Changing a minibinder against an AMP-binding enzyme domain

The surface this binder covers centres on a strand near the start of the target chain, bordered by loops and short stretches of helix. It mixes hydrophobic side chains with charged ones. The target is an AMP-binding enzyme C-terminal domain-containing protein from Strongyloidea, and the binder has 66 residues.

Target sequence: MDEEGSIEIVANKEDLIYDNNNGLVEHWNIERLLNQNDLIKGVQVVSIGRGQPVTAVCVLRNSQTNISHVRSELVAMCKKHMFPIPDRFAFVHDFPRIHTKIQKYRIREMLREGRISVY

Starting binder: GPDASRYPLVLVSQPADVDADDLVDRGAVIPASEPRIEGDADDPADVDDLPADGRNLHWFLARRLP

Here is the predicted structure of the unmutated complex.
């Protein structure tokens, strides 16, 4: 009998986000929530460093959808569920991948290099 | 937040030869007795103080399940 139970792996250490008050931002929970929204194919919540803005990087399901509308809907979802609201939103055509694996570190590099517009 | 009634988040290690991205992607559930559990994830100083040798260990954030 395993008296101590089980553990669930939720994130890589390298992807952890801490806000300006050294509070842990549970990016995996924000991603899980926002991925339920029908207007997006996916979201990756990242920051390029300690205390830097938390950015939700989204891929739109329909590239013609008004991004201000999508942003407003995602913010409303966070508020409704009492989740932290990302500081900024970004919209990309697709995530960088190796095979099927989304490369979160490459998303951070694109943000650091100013290659992704944020809102 | 919604996690207030659950066990705290902990920092855990696995041998460096495990596929780290696979464990995170599938939300691996493992017995709590297997990994080294160290530190309090709510304190970034504990994260910064983790052993630096990534050649032998890979570090994750994990949540205890009841």
């Amino acid at each position: 009998m395993d008296e101590e139970g089980s553990i669930e792996i939720v994130a890589n250490k390298e992807d952890l986000i801490y806000d300006n008050n050294n509070g842990l931002v549970e990016h995996w929970n924000i991603e899980r929530l926002l991925n339920q929204n029908d207007l997006i194919k996916g979201v990756q919540v990242v920051s390029i460093g300690r205390g830097q803005p938390v950015t939700a990087v989204c891929v739109l399901r329909n590239s013609q959808t008004n991004i201000s509308h999508v942003r407003s809907e995602l913010v409303a979802m966070c508020k409704k569920h009492m989740f932290p609201i990302p500081d900024r939103f970004a919209f990309v055509h697709d995530f960088p991948r190796i095979h099927t694996k989304i490369q979160k570190y490459r998303i951070r590099e694109m943000l650091r290099e100013g290659r992704i517009s944020v809102y | 937040g919604p996690d207030a009634s659950r066990y705290p988040l902990v920092l855990v290690s696995q041998p460096a030869d495990v596929d780290a991205d696979d464990l995170v992607d599938r939300g691996a559930v493992i017995p709590a007795s297997e990994p080294r559990i160290e530190g309090d994830a709510d304190d970034p100083a504990d994260v910064d103080d983790l052993p630096a040798d990534g050649r032998n260990l890979h570090w994750f954030l994990a949540r205890r399940l009841p």

Every structure here, and every shift in binding, comes from computation rather than measurement. Each mutant is built on and compared with the template, the best design so far. Changes always refer to binder residues.

1. Is binding gained or reduced with A32→V? Prediction: Greatly reduced. In the template, this loop alanine forms a backbone hydrogen bond with target G5 and rests against target S6. With valine, the model cannot place the binder reliably. Branching so close to the backbone may interfere with that pairing.

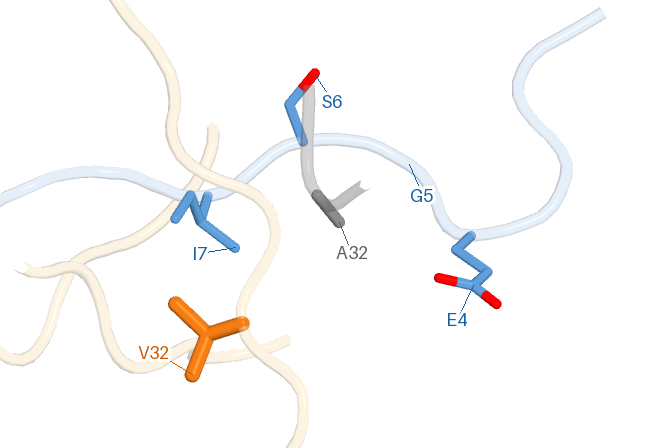
A32→V overlaid on the template pose near target G5 and S6, with the old side chain gray, the new one orange and target residues blue. In every panel, a dashed line is a polar contact in that particular model; some don't hold up in repeat predictions, and the text doesn't count them.

2. How does I30→R/L50→M rate as a modification to binding? Prediction: Harmful, most likely. Binder I30, on the second strand, pairs its backbone with target I7 and lies against that side chain, while loop residue L50 leans on target K13. The mutant has no dependable placement. A charge beside I7 may be unwelcome, but either change could be responsible.

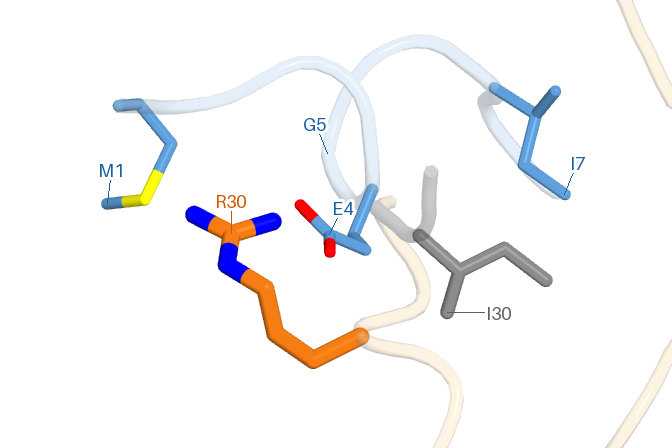
I30→R near target E4, G5 and I7.

3. Does the R63→I mutant hold the target more tightly? Prediction: Seemingly not; its grip stays similar. On the binder's fourth strand, both residues make a backbone hydrogen bond with target E8. Isoleucine adds contact with target V10 to no clear benefit, suggesting that the backbone matters most here. The template keeps arginine.

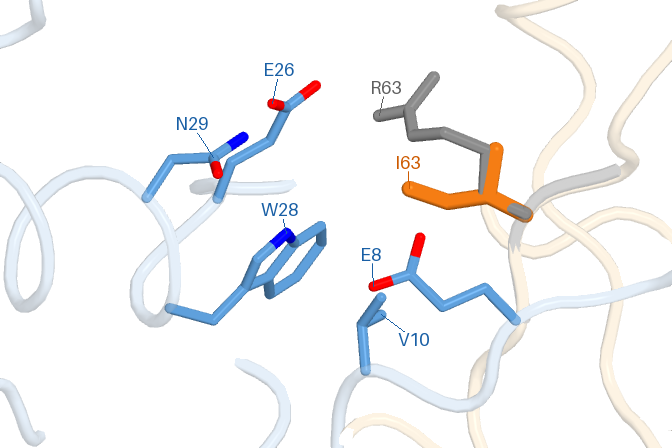
R63→I near target E8, V10 and E26.

4. Is binding gained or reduced with P35→W/R64→Y? Prediction: Sharply reduced. Binder P35 sits in a loop against target I7, and R64, on the fourth strand, only grazes target S6 and I7. No trustworthy complex emerges for the mutant. Tryptophan may crowd the site or alter a loop shaped by proline, though tyrosine could also contribute.

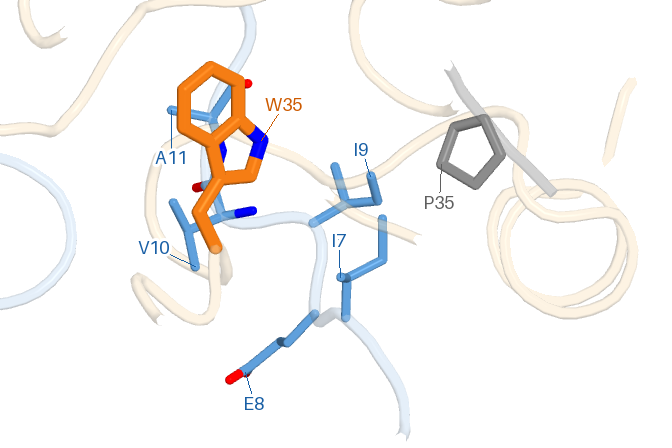
P35→W overlaid on the template pose near target I7, E8 and I9.

5. How does S33→R/F60→L rate? Prediction: Beneficial, most likely. Binder position 33, in a loop, makes no lasting contact with either side chain. On the fourth strand, L60 keeps phenylalanine's contact with target I9 and also reaches target N12. Binder L61 gains target A11, while binder V12 and V47 lose target I7 and Y18, respectively. The smaller leucine may let the strands settle together, although its effect is not isolated. Both changes enter the template.

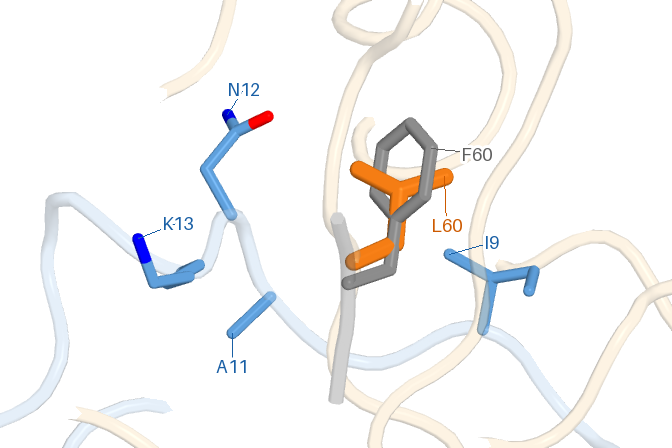
F60→L near target I9, A11 and N12.

6. Does the D25→S/L65→T mutant hold on more tightly? Prediction: Seemingly not; its grip loosens greatly. Binder D25, in the first helix, only brushes target K101 in this template. L65, just past the fourth strand, bonds to the backbone of target S6 and rests on target S6 and E8. The mutant's position is uncertain. Losing leucine's bulk or aspartate's charge could each weaken an edge of the interface.

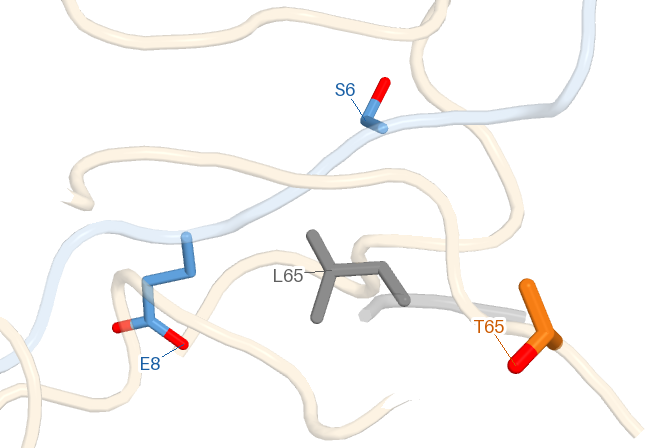
L65→T overlaid on the template pose near target S6 and E8.

7. Is binding gained or reduced with V29→P/R36→E? Prediction: Reduced by a wide margin. Binder V29, on the second strand, lies against target E8, while R36, on the third, has no persistent target contact. The model finds no convincing arrangement for the mutant. Proline lacks an amide hydrogen and fits strands poorly, so it may disturb the neighbouring backbone bonds. The charge reversal could matter too.

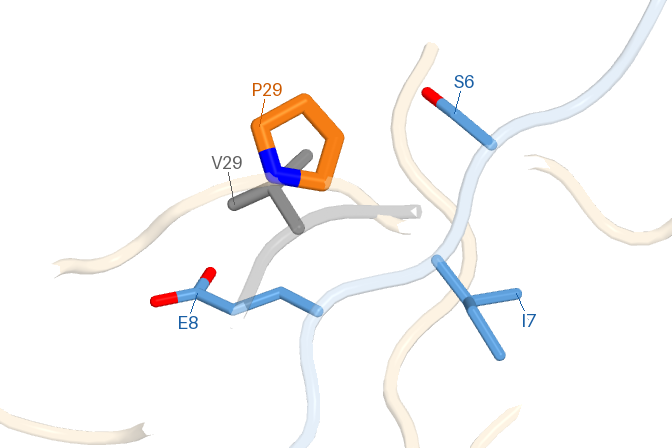
V29→P near target S6, I7 and E8.

8. How does I30→Y/A52→I rate? Prediction: Harmful, most likely. Tyrosine keeps the backbone bond and side-chain contact with target I7 and extends to target I9, but binder L23 loses its own contact with I9. In the loop, binder position 52 goes from grazing target K13 to making no regular contact. The ring may displace useful packing, though the two changes cannot be separated.

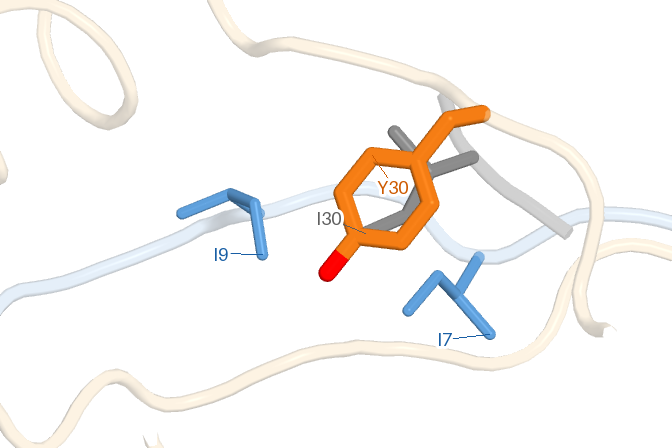
I30→Y near target I7 and I9.

9. Does the A52→D/R55→P mutant hold on more tightly? Prediction: Seemingly yes. Binder A52 only skims target K13, and neither R55 nor the two new loop residues touch the target consistently. Elsewhere, binder R63 switches its salt bridge from target E26 to E8. These contacts do not readily explain the gain; proline may steady the loop, or the altered charge may help. Both changes carry forward.

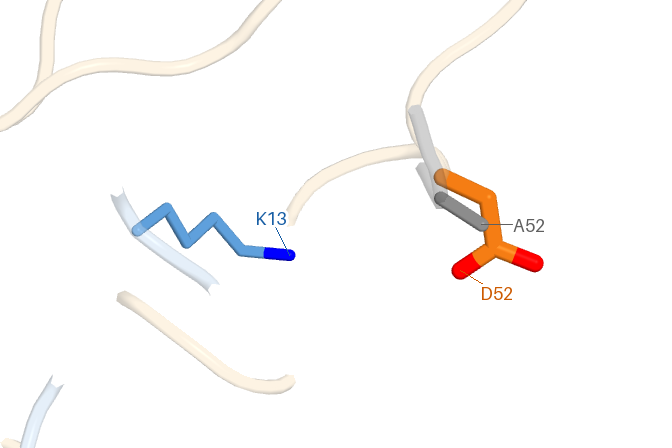
A52→D near target K13.

10. Is binding gained or reduced with L23→E/L61→W? Prediction: Heavily reduced. Binder L23, in the first helix, covers target I9. L61, on the fourth strand, makes backbone bonds with target V10 and A11 and nestles among those residues, L16 and W28. The mutant cannot be positioned with confidence. A carboxylate against I9 and a large ring in this snug site are both plausible causes.

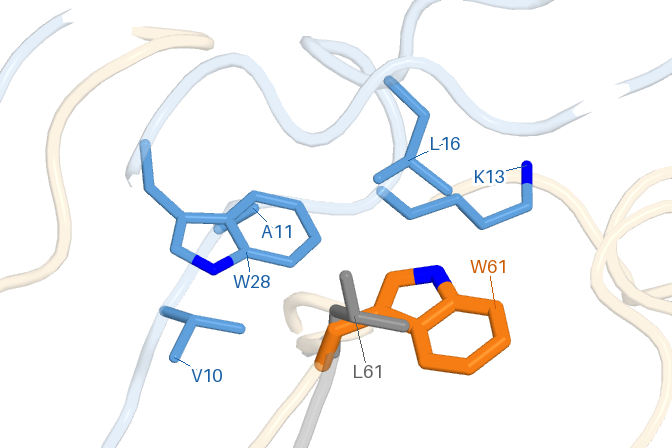
L61→W near target V10, A11, L16 and W28.

11. How does L9→Y rate? Prediction: Beneficial, most likely. On the binder's first strand, leucine touches target W28. Tyrosine keeps that contact, spreads onto target L24 and E26, and hydrogen-bonds to E26. Binder P44 also picks up target R50. A ring with a polar tip appears to suit a patch where hydrophobic groups adjoin an acid. This single change joins the template.

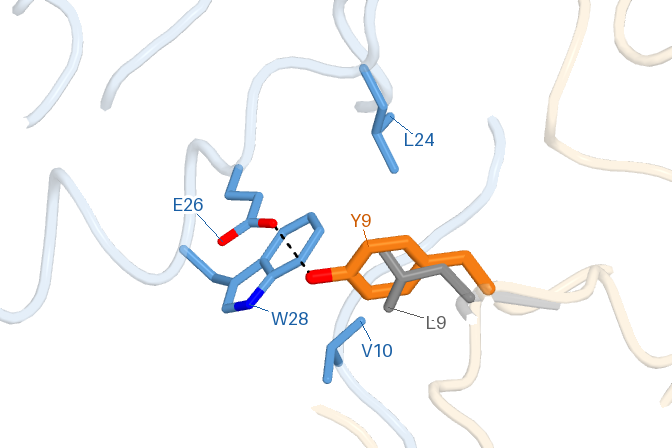
L9→Y near target L24, E26 and W28.

12. Does the G27→R/W59→Y mutant hold on more tightly? Prediction: Seemingly yes. The loop glycine hardly meets target E8 and I9, whereas arginine lies along target E8 and V10 and forms a salt bridge with E8, despite approaching the like charge of target R32. On the fourth strand, Y59 preserves tryptophan's backbone bond and contact with target K13. Binder P51 gains a backbone bond to K13, and binder P44 loses target R50. The salt bridge is a plausible contributor, but the credit belongs to the pair, and both are kept.

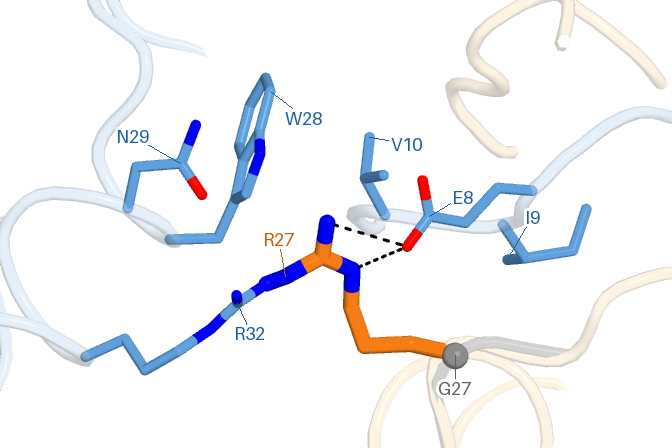
G27→R near target E8, V10 and R32.

13. Is binding gained or reduced with Y9→N/A28→L? Prediction: Greatly reduced. Binder Y9 spans target L24, E26 and W28, and loop residue A28 bonds to the backbone of target I9. The mutant yields no reliable complex. Asparagine probably offers too little hydrophobic surface where leucine and tyrosine both reach W28, and the added bulk at binder position 28 may disturb pairing.

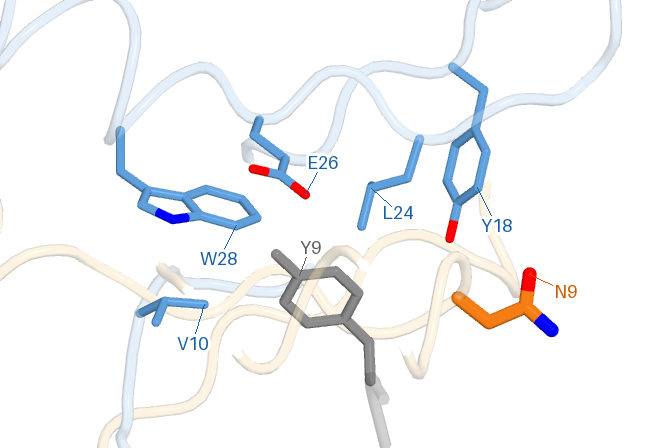
Y9→N overlaid on the template pose near target L24, E26 and W28.

14. How does V29→T/A32→R rate? Prediction: Harmful, most likely. Valine's contact with target E8 fades to threonine's light touch along target S6, I7 and E8. The new arginine keeps the backbone bond to target G5 but lies against target G5 and I7 instead of S6. Binder R27 and P44 gain contact with target R32 and R50, respectively. Looser packing along the strand may explain the loss, with either change at fault.

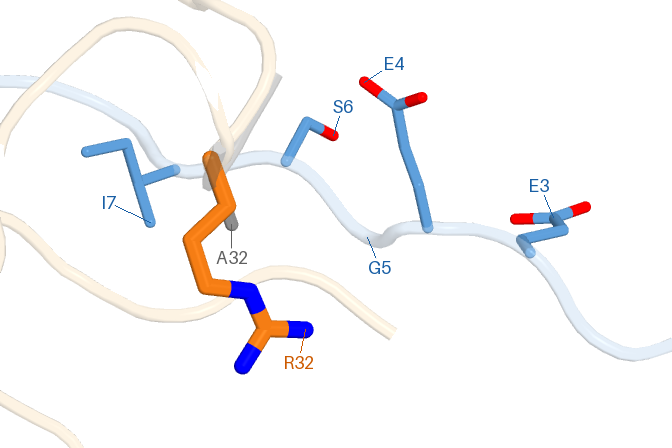
A32→R near target G5, S6 and I7.

15. Does the V12→N mutant hold on more tightly? Prediction: Seemingly not; its grip loosens drastically. Binder V12, on the first strand, makes only glancing contact with target I7 and I9, yet asparagine leaves the complex ill-defined. So little contact does not explain so large a loss. Valine may support the binder's own fold or keep this region hydrophobic.

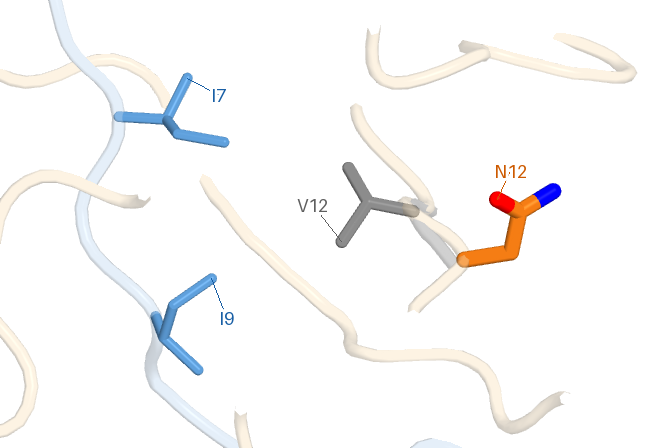
V12→N overlaid on the template pose near target I7 and I9.

16. Is binding gained or reduced with V47→F? Prediction: Reduced. In the binder's second helix, valine fits against target K13 and Y18, which phenylalanine only grazes. Binder A41 loses its backbone bond to Y18, and target L24 exchanges binder Y9 for P44 and L61. The ring seems too large for this spot, unsettling the contacts around it.

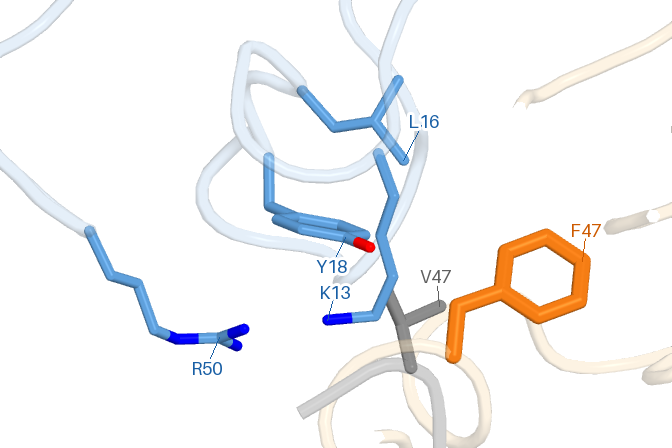
V47→F near target K13, L16 and Y18.

17. How does I30→F/L50→A rate? Prediction: Very harmful, most likely. F30 loses both the backbone bond and the contact with target I7, and A50 scarcely reaches target K13, where leucine rested. The binder shifts on the target. In its first helix region, D19 and A20 take up bonds to target N12, while D21 lets go of target N12 and K101. Weakening two separate anchors probably permits the slide, though their shares are unknown.

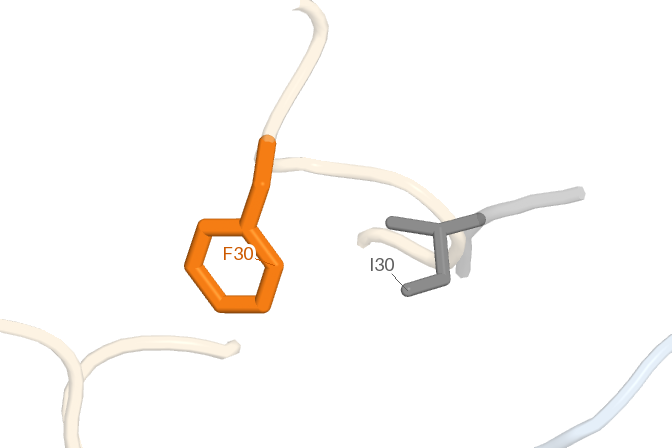
I30→F with the old binder overlaid on the new pose, and no target residue close enough to draw.

18. Does the L50→F/L60→I mutant hold on more tightly? Prediction: Seemingly not; its grip loosens greatly. F50 retains only faint contact with target K13, and I60 keeps target I9 but loses N12. Binder V47 parts from target Y18 and binder P51 loses its bond to K13; binder Y9 and P44 gain target V10 and R50, respectively. Leucine's shape may matter at either site or both.

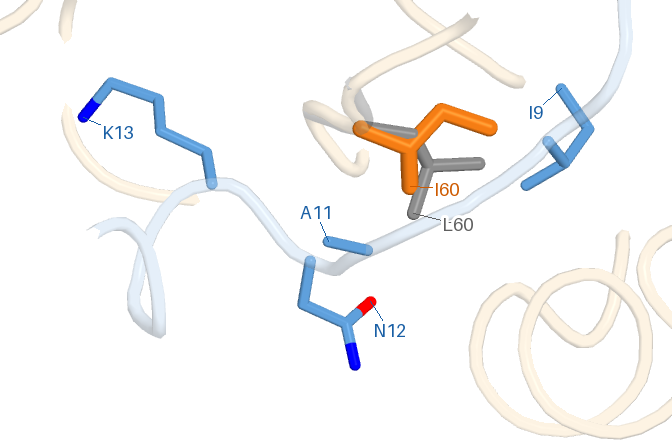
L60→I near target I9, A11 and N12.

The best design is mutant 12, which carries L9→Y/G27→R/S33→R/A52→D/R55→P/W59→Y/F60→L. It is predicted to bind far better than the starting binder, with a confidently modelled interface.

Final binder: GPDASRYPYVLVSQPADVDADDLVDRRAVIPAREPRIEGDADDPADVDDLPDDGPNLHYLLARRLP

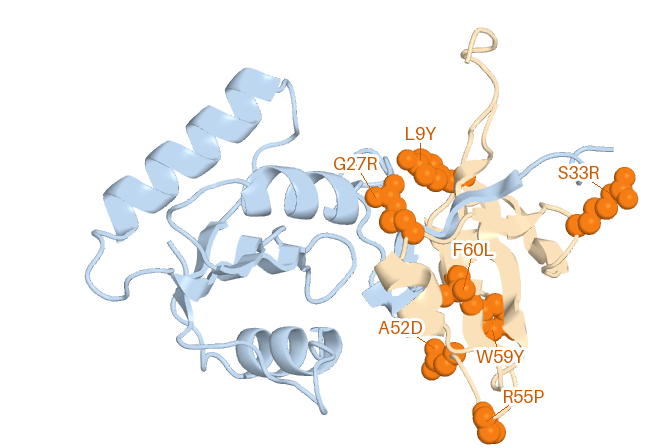
The final complex, with the target pale blue, the binder pale orange and the side chains that differ from the start as orange spheres.

The predictions favor a binder that pairs backbone to backbone along target residues G5 to K13, using binder positions 28, 30 and 32 and positions 59, 61, 63 and 65. Around target I7 and I9, they favor compact hydrophobic side chains: binder V12, L23, I30, P35 and L60. Binder L61 fills the space by target V10, L16 and W28, while binder V47 and L50 suit the region around target K13 and Y18.

Toward the edges, the favored residues are tyrosine at binder position 9, reaching target L24, E26 and W28, and arginine at 27, meeting target E8. Binder D25 and D48 form modelled salt bridges with target K101 and R50. Position 63 tolerated isoleucine in the starting design.

The clearest things to avoid, each tested alone, are valine at binder position 32, asparagine at 12 and phenylalanine at 47. Paired changes also argue, less directly, against rings at 30, 35, 50 and 61, proline at 29, and charges at 23 or 30, beside the target's isoleucines.